The binder covers a largely helical surface of an XRE family transcriptional regulator from Actinocatenispora, where small nonpolar residues and a methionine lie beside threonines, several arginines and a glutamate. The binder is a nanobody, and each chain is numbered sequentially rather than by an antibody scheme.

Target sequence, possibly one domain of the protein: MPNWEAVSVAMTDRMAELDLTQADVASKAGVALMTVRELQRNLTPRRRSPRTLAALSEALGWPRSRLEDLSNGDRGEEPTLPGTDVTRELGRLRQELAELSARVDAIEANGERSR

Starting nanobody: EVQLVESGGGLVQPGGSLRLSCAASGYTISGSDVGWYRQAPGKGREFVAAIDYGGITEYADSVKGRFTISRDNSKNTVYLQMNSLRAEDTAVYYCAADEGGDDFLDYWGQGTQVTVSS

This is the structural model for those sequences.
Amino acid sequence: MPNWEAVSVAMTDRMAELDLTQADVASKAGVALMTVRELQRNLTPRRRSPRTLAALSEALGWPRSRLEDLSNGDRGEEPTLPGTDVTRELGRLRQELAELSARVDAIEANGERSR
Amino acid sequence: EVQLVESGGGLVQPGGSLRLSCAASGYTISGSDVGWYRQAPGKGREFVAAIDYGGITEYADSVKGRFTISRDNSKNTVYLQMNSLRAEDTAVYYCAADEGGDDFLDYWGQGTQVTVSS
């Protein structure tokens, strides 16, 4: 049985990270909205073609094999392509820098805003 | 030859209603996911509503409660009932469908104009 739950979780997390809606992903991949909805929510698990999974992977900024690999049980392994890991780390670092900058600004403004 | 042909567009006053039809020929639409999309002048094409082969529907937030998508597989046709129309609903409306469940929007109609104006 393909691991459609892993696909659903990965898509959900990635869409949140990239701030993409189901409609955005469908448009980028050229697929029907209901296909994206069914996969993201794991509503009607059925076999999807490698072409479909590749298009969705690419729309989410992943290697074309990502979702197919997840469906086949490759969960827990990060992609070796730098884009996926680097993008996640850059987002985290940007948030940490923004938080630190706000604390520095508050300190320069007499510290009261840092609380 | 596969074709999707929209009809039912026109000029209507705000608060009015229209029903659009998307008639398929050259293949049987019953196995397809079908969606409606619209494009206003100077804007990109946006999603409006979709219905899957099993009858499950989804709507853009801007039209929920006002628009209803439905299908009649015996007539090889999908409909969009548009109620409580507003000026911002003015656009060319397109239907699109996948080829027998291949997940890709392979077929698009030529569009029908909907104009909402007093």

At the outset, the nanobody's CDR1 and CDR2 loops gather around target M34, framework residue F47 meets target A23 and L33, and CDR3 runs along target G30 to A32 and reaches the helix bearing target T52. Each design makes replacements in the working design, meaning the best nanobody so far. All structures and effects on binding described here are computed predictions, not measurements.

## Design 1: D33L

Leucine replaces D33 of CDR1, which rests against target A32 and M34. Computed binding goes down, and the variant cannot be placed reliably on the target. Although both neighbors are nonpolar, a greasier side chain is apparently not enough to suit this position.

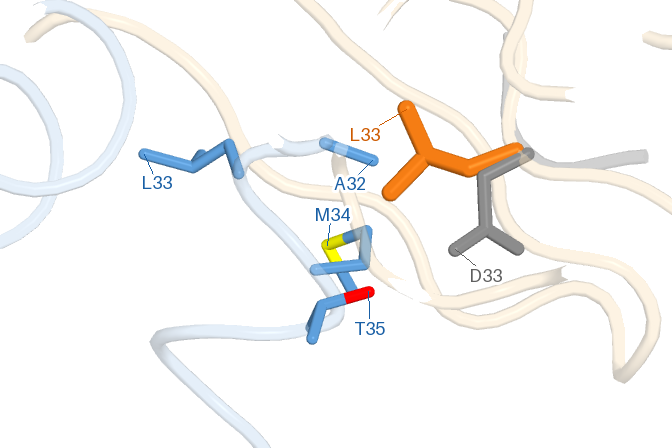
D33L overlaid on the earlier pose near target A32 and M34, with the old side chain gray, the new one orange and target residues blue. In every panel, a dashed line is a polar contact in that particular model; the text goes by what most predictions agree on, which may be fewer bonds.

## Design 2: D52G/F104Y

In CDR2, D52 touches target M34 and sits near the like charge of target E38. In CDR3, F104 nestles among target V31, R51, T52 and A55. The pair D52G/F104Y is predicted to weaken binding and leaves the complex uncertain. Glycine may loosen its loop, or the added hydroxyl may fit poorly, but the effects cannot be separated.

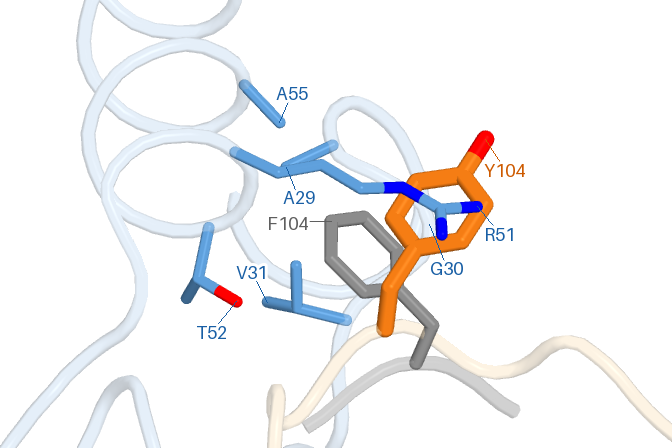
F104Y among target V31, R51, T52 and A55.

## Design 3: L105A

L105A shortens a CDR3 leucine that lies against target V31 and A32 and makes a backbone-to-backbone hydrogen bond with target G30. Predicted affinity is lower, with no dependable binding geometry. Alanine retains the backbone groups for that bond, so lost nonpolar contact is the likelier cause.

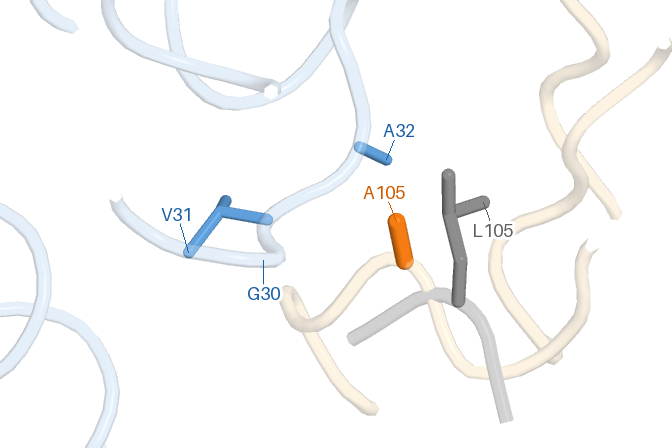
L105A beside target G30, V31 and A32.

## Design 4: D103I

Isoleucine takes the place of D103 in CDR3. This aspartate forms salt bridges with target R46 and R48, hydrogen-bonds to target T35 and T52, and pairs its backbone with that of target A32. The design is predicted to bind worse, and its contacts are unresolved. A hydrocarbon side chain presumably leaves those arginines and threonines without a polar partner.

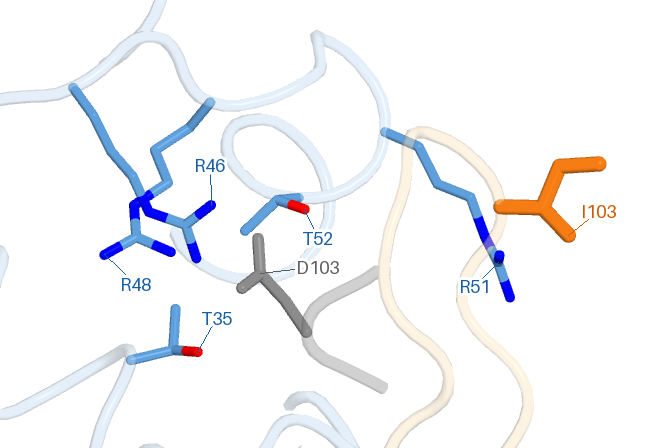
D103I overlaid on the earlier pose, with target T35, R46, R48 and T52.

## Design 5: L105W

L105W puts a large aromatic group where leucine meets target V31 and A32. It is expected to reduce affinity, and no clear arrangement of the chains emerges. With alanine also unfavorable, the site seems to select for shape as well as nonpolar character.

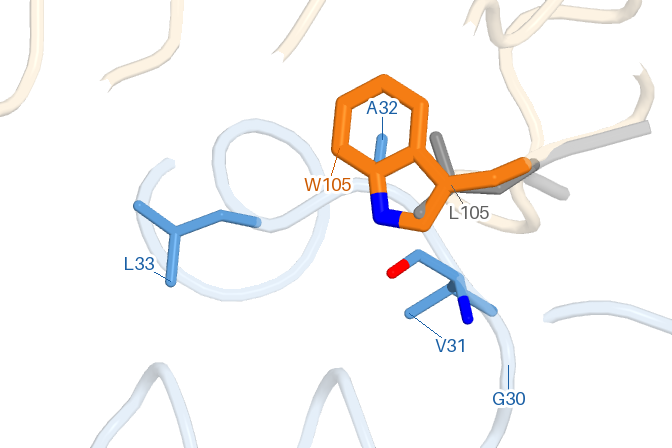
L105W overlaid on the earlier pose along target G30 to L33.

## Design 6: D33T/D102R

D33T alters the residue next to target A32 and M34, while D102R reverses the charge of a CDR3 residue that grazes target T52. Computed binding goes down and the placement becomes unreliable. The new arginine could be repelled by the target's own arginines, though either replacement may be responsible.

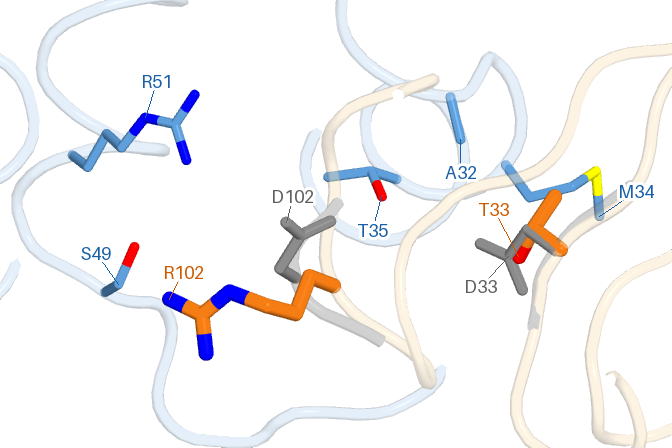
D33T/D102R overlaid on the earlier pose, with target A32, M34, S49 and R51.

## Design 7: G54R/G100P

Two glycines, G54 in CDR2 and G100 in CDR3, become arginine and proline respectively. Neither glycine has a lasting contact with the target. This design is predicted to bind better and succeeds the starting nanobody as the working design.

R54 forms a salt bridge with target E38, while P100 makes no consistent contact. Elsewhere, binder Y53 now meets target R46, and binder D103 meets target V31. Charge pairing is a plausible reason, but proline may also stiffen CDR3 in a useful shape, and neither replacement is tested alone.

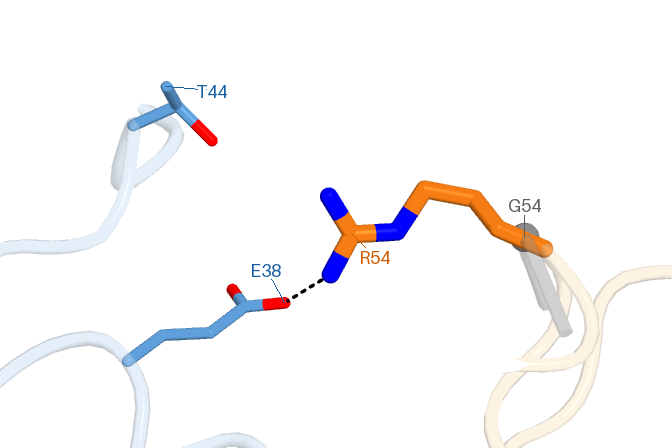
G54R with target E38 and T44.

## Design 8: F104W

F104W enlarges the ring seated among target V31, R51, T52 and A55. Predicted affinity is much lower, and the nanobody has no well-defined position. The space that holds a phenyl ring is probably too tight for an indole.

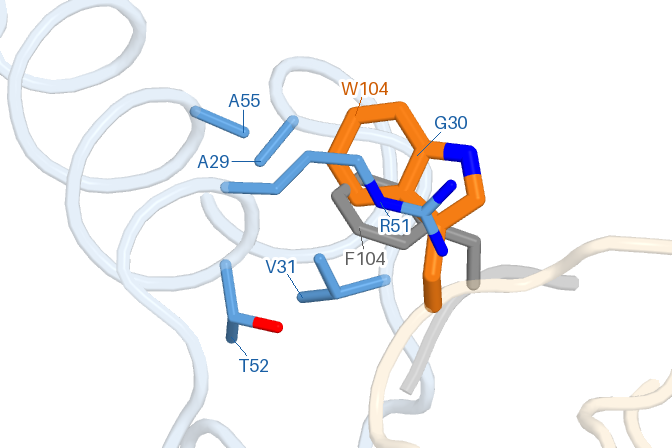
F104W with target V31, R51, T52 and A55.

## Design 9: F104D

The same phenylalanine, between target V31 and the helix bearing target R51, becomes aspartate. Computed binding goes down sharply, leaving no trustworthy contacts to inspect. Any attraction to target R51 seems a poor exchange for the ring's nonpolar surface.

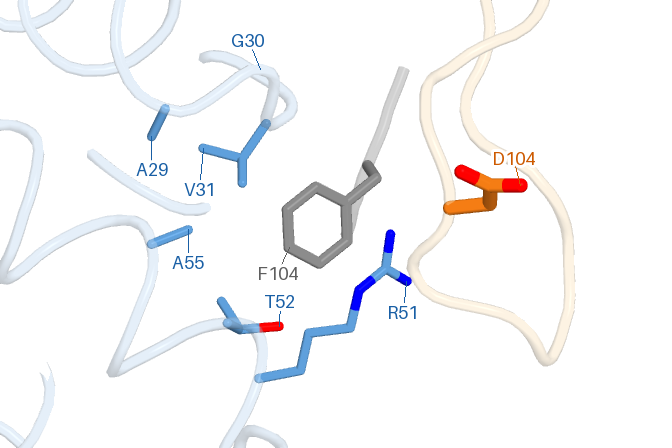
F104D overlaid on the earlier pose near target V31, R51, T52 and A55.

## Design 10: E58Y/D103Y

Tyrosines replace two acidic residues. E58 of CDR2 contacts target L33 and M34 and pairs with target R37, while D103 engages target R48, T35 and T52. The change is predicted to weaken binding greatly, and the complex is poorly defined. Giving up salt bridges in two loops is the likely cost, with each one's share unknown.

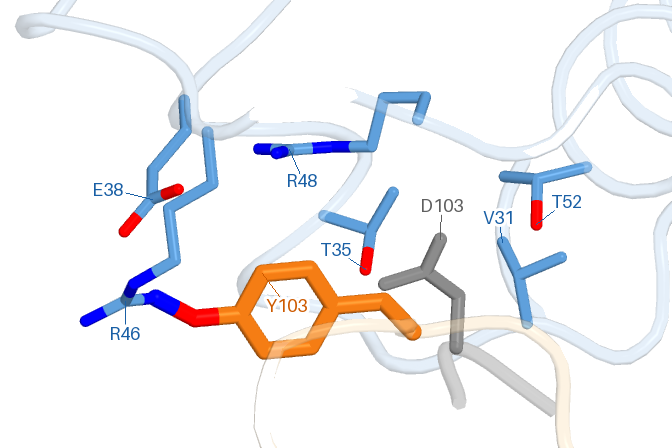
D103Y near target T35, R46, R48 and T52.

## Design 11: D98I/F104Y

D98I changes a CDR3 residue in marginal contact with target A32, and F104Y adds a hydroxyl to the ring beside target V31 and A55. The design is predicted to bind worse and cannot be positioned with confidence. F104Y is shared with design 2, which casts suspicion on tyrosine without isolating it.

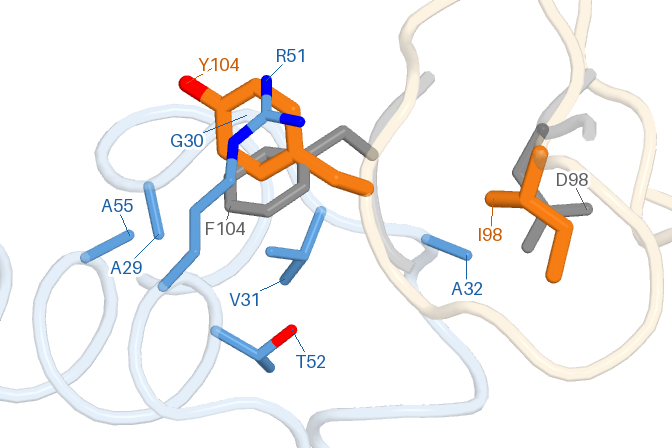
D98I/F104Y with target V31, A32, R51, T52 and A55.

## Design 12: L105N

Asparagine, similar in size but polar, replaces L105 against target V31 and A32. This is expected to reduce affinity. The new contacts are uncertain, but an amide is probably a poor match for two hydrocarbon side chains.

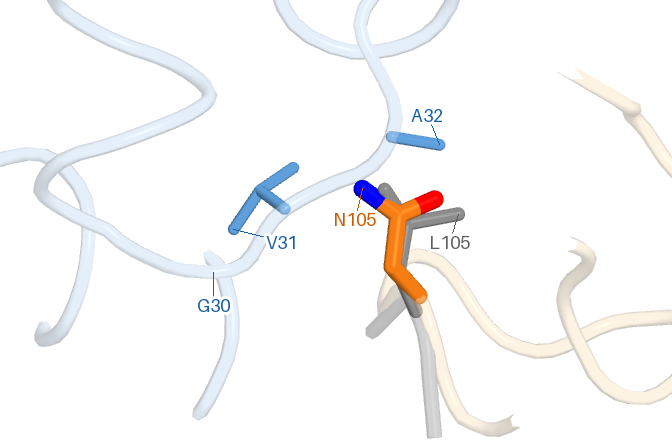
L105N next to target G30, V31 and A32.

## Design 13: R54K

R54K exchanges the arginine paired with target E38 for lysine. Predicted affinity is essentially unchanged, and the working design keeps R54. Lysine forms the same salt bridge, suggesting that either positive group serves here.

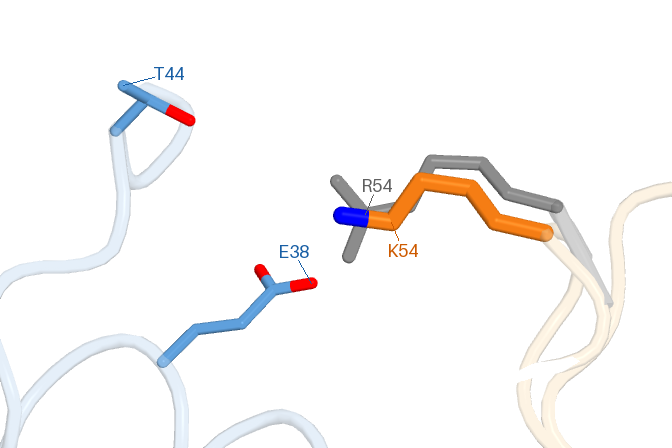
R54K with target E38 and T44.

## Design 14: D102L

Leucine replaces D102, which in the working design only brushes target R51. Computed binding goes down. L102 finds no regular partner, so direct contacts explain little. An acid may suit the arginine-rich surroundings or the loop's shape, which would also fit design 6.

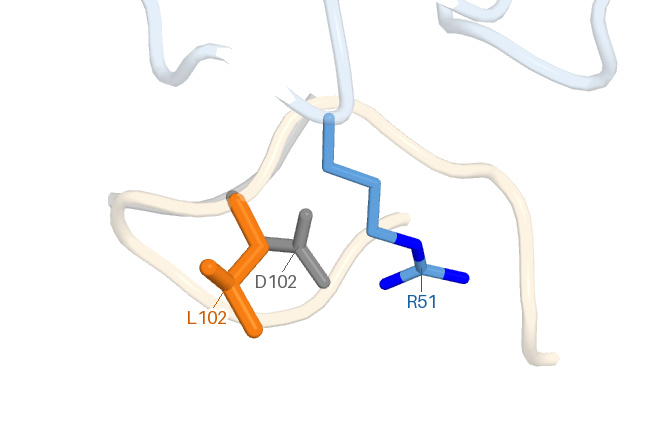
D102L and target R51.

## Design 15: I56R

I56R places arginine at a CDR2 position where isoleucine leans on target M34. The replacement is predicted to strengthen binding and joins G54R/G100P in the working design.

R56 forms a salt bridge with target E38 and a hydrogen bond to the backbone of target L43. Binder Y53 gains a hydrogen bond to the same glutamate, while binder R54 loses its bridge to it. The salt bridge therefore changes hands, and the benefit probably comes from the fuller polar network around it.

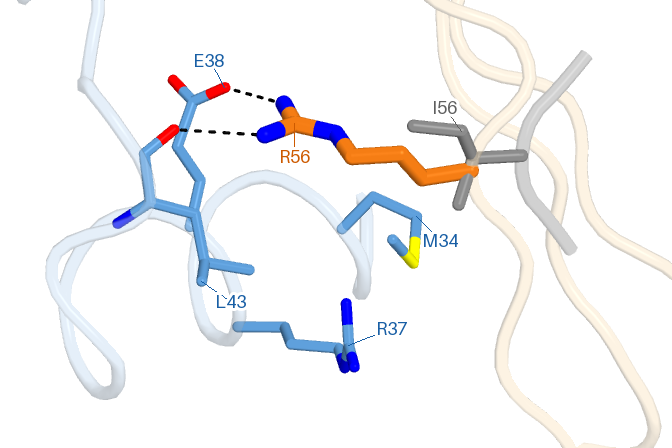
I56R among target M34, R37, E38 and L43.

## Design 16: D33Q/G101S

D33Q lengthens and neutralizes the side chain touching target A32, and G101S changes a CDR3 glycine that skims target R46. The design is predicted to bind much worse.

Q33 contacts target A32 and M34 and hydrogen-bonds to the backbone of target L33 and M34, while S101 has no persistent contact. However, binder A50 loses target M34, and binder R56 loses its bond to target L43. Glutamine may displace CDR2, or serine may disturb a turn that needs glycine. New hydrogen bonds alone do not ensure a better interface.

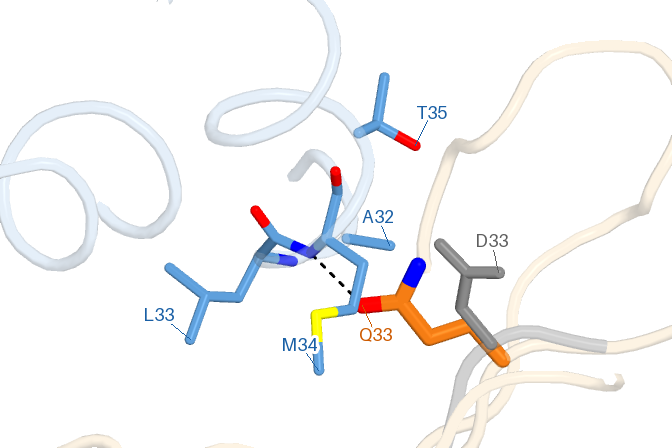
D33Q along target A32, L33, M34 and T35.

## Design 17: L105W

L105W returns in the updated working design, where leucine still covers target V31 and A32. Predicted affinity is far lower, and the binding geometry is unresolved. The intervening replacements do not appear to have made room for tryptophan.

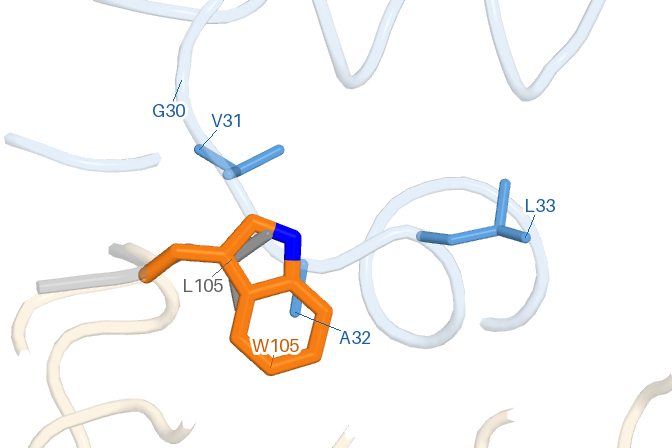
L105W beside target G30 to L33.

## Design 18: G101L/D103E

G101L adds bulk at the glycine lightly touching target R46. D103E lengthens the acid that bonds to target T35, T52 and R48. Together they are expected to reduce affinity substantially, and no reliable complex results. The extra methylene may misalign the carboxylate despite preserving its charge, or leucine may distort the loop.

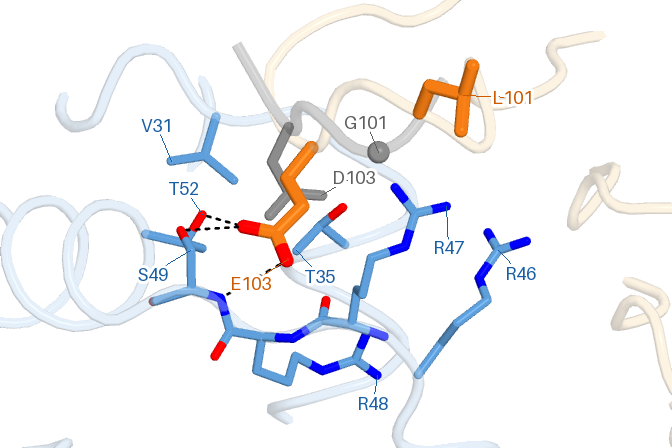
G101L/D103E with target T35, R46, R48 and T52.

## Design 19: D98T

Threonine replaces D98 near the base of CDR3, where the aspartate makes only faint contact with target A32. Computed binding goes up markedly, and the replacement is kept.

T98 touches target A32 just as faintly, so its own contacts do not explain the gain. Elsewhere, binder Y53 settles against target E38, binder D102 gains a backbone hydrogen bond with target R46, and binder A50 loses contact with target M34. Threonine may act indirectly, by supporting the shape of CDR3 or removing an awkward charge. D98I also removes that charge, but F104Y obscures its effect in design 11.

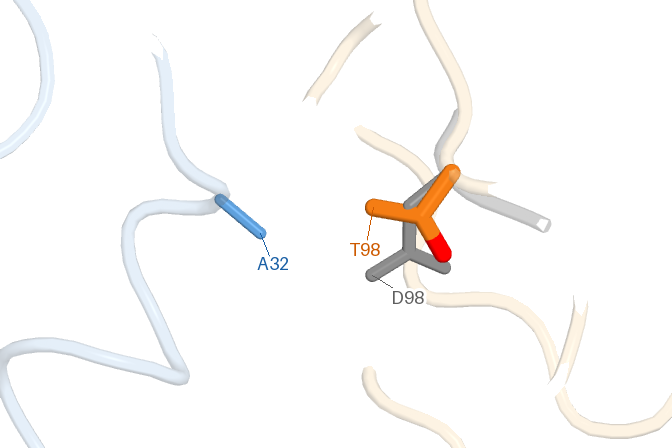
D98T beside target A32.

## What the predictions favor

Design 19 is the best overall. It carries G54R/I56R/D98T/G100P, has a confidently modelled interface and is predicted to bind far better than the starting nanobody.

Final sequence: EVQLVESGGGLVQPGGSLRLSCAASGYTISGSDVGWYRQAPGKGREFVAAIDYRGRTEYADSVKGRFTISRDNSKNTVYLQMNSLRAEDTAVYYCAATEPGDDFLDYWGQGTQVTVSS

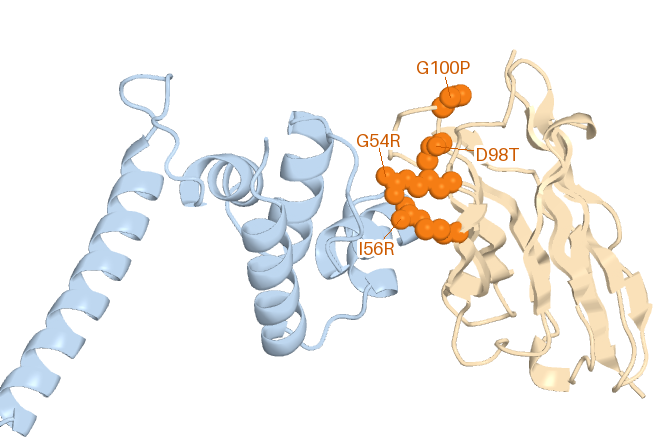
The final complex, with the target pale blue, the binder pale orange and side chains that differ from the start as orange spheres.

The predictions favor preserving three consecutive CDR3 residues. D103 supplies a short acid to target T35, T52, R46 and R48. F104 supplies a plain phenyl ring among target V31, R51, T52 and A55. L105 supplies a medium-sized aliphatic group against target V31 and A32. Backbone hydrogen bonds to target G30 and A32 align this segment.

In CDR2, they favor complementary charges and hydrogen bonds. Binder E58 pairs with target R37, and binder R56 and Y53 engage target E38. Binder R54, interchangeable with lysine when tested, ends up bonding to the backbone of target L43 and T44. At the margins, threonine is preferred to aspartate at binder position 98, and aspartate to leucine at 102, while the separate value of P100 is unknown.

The changes to avoid for predicted affinity are a nonpolar residue in place of binder D103, a larger or acidic one in place of F104, and a smaller, bulkier or polar one in place of L105. Binder D33 and G101 are also best retained, although most of that evidence comes from paired replacements.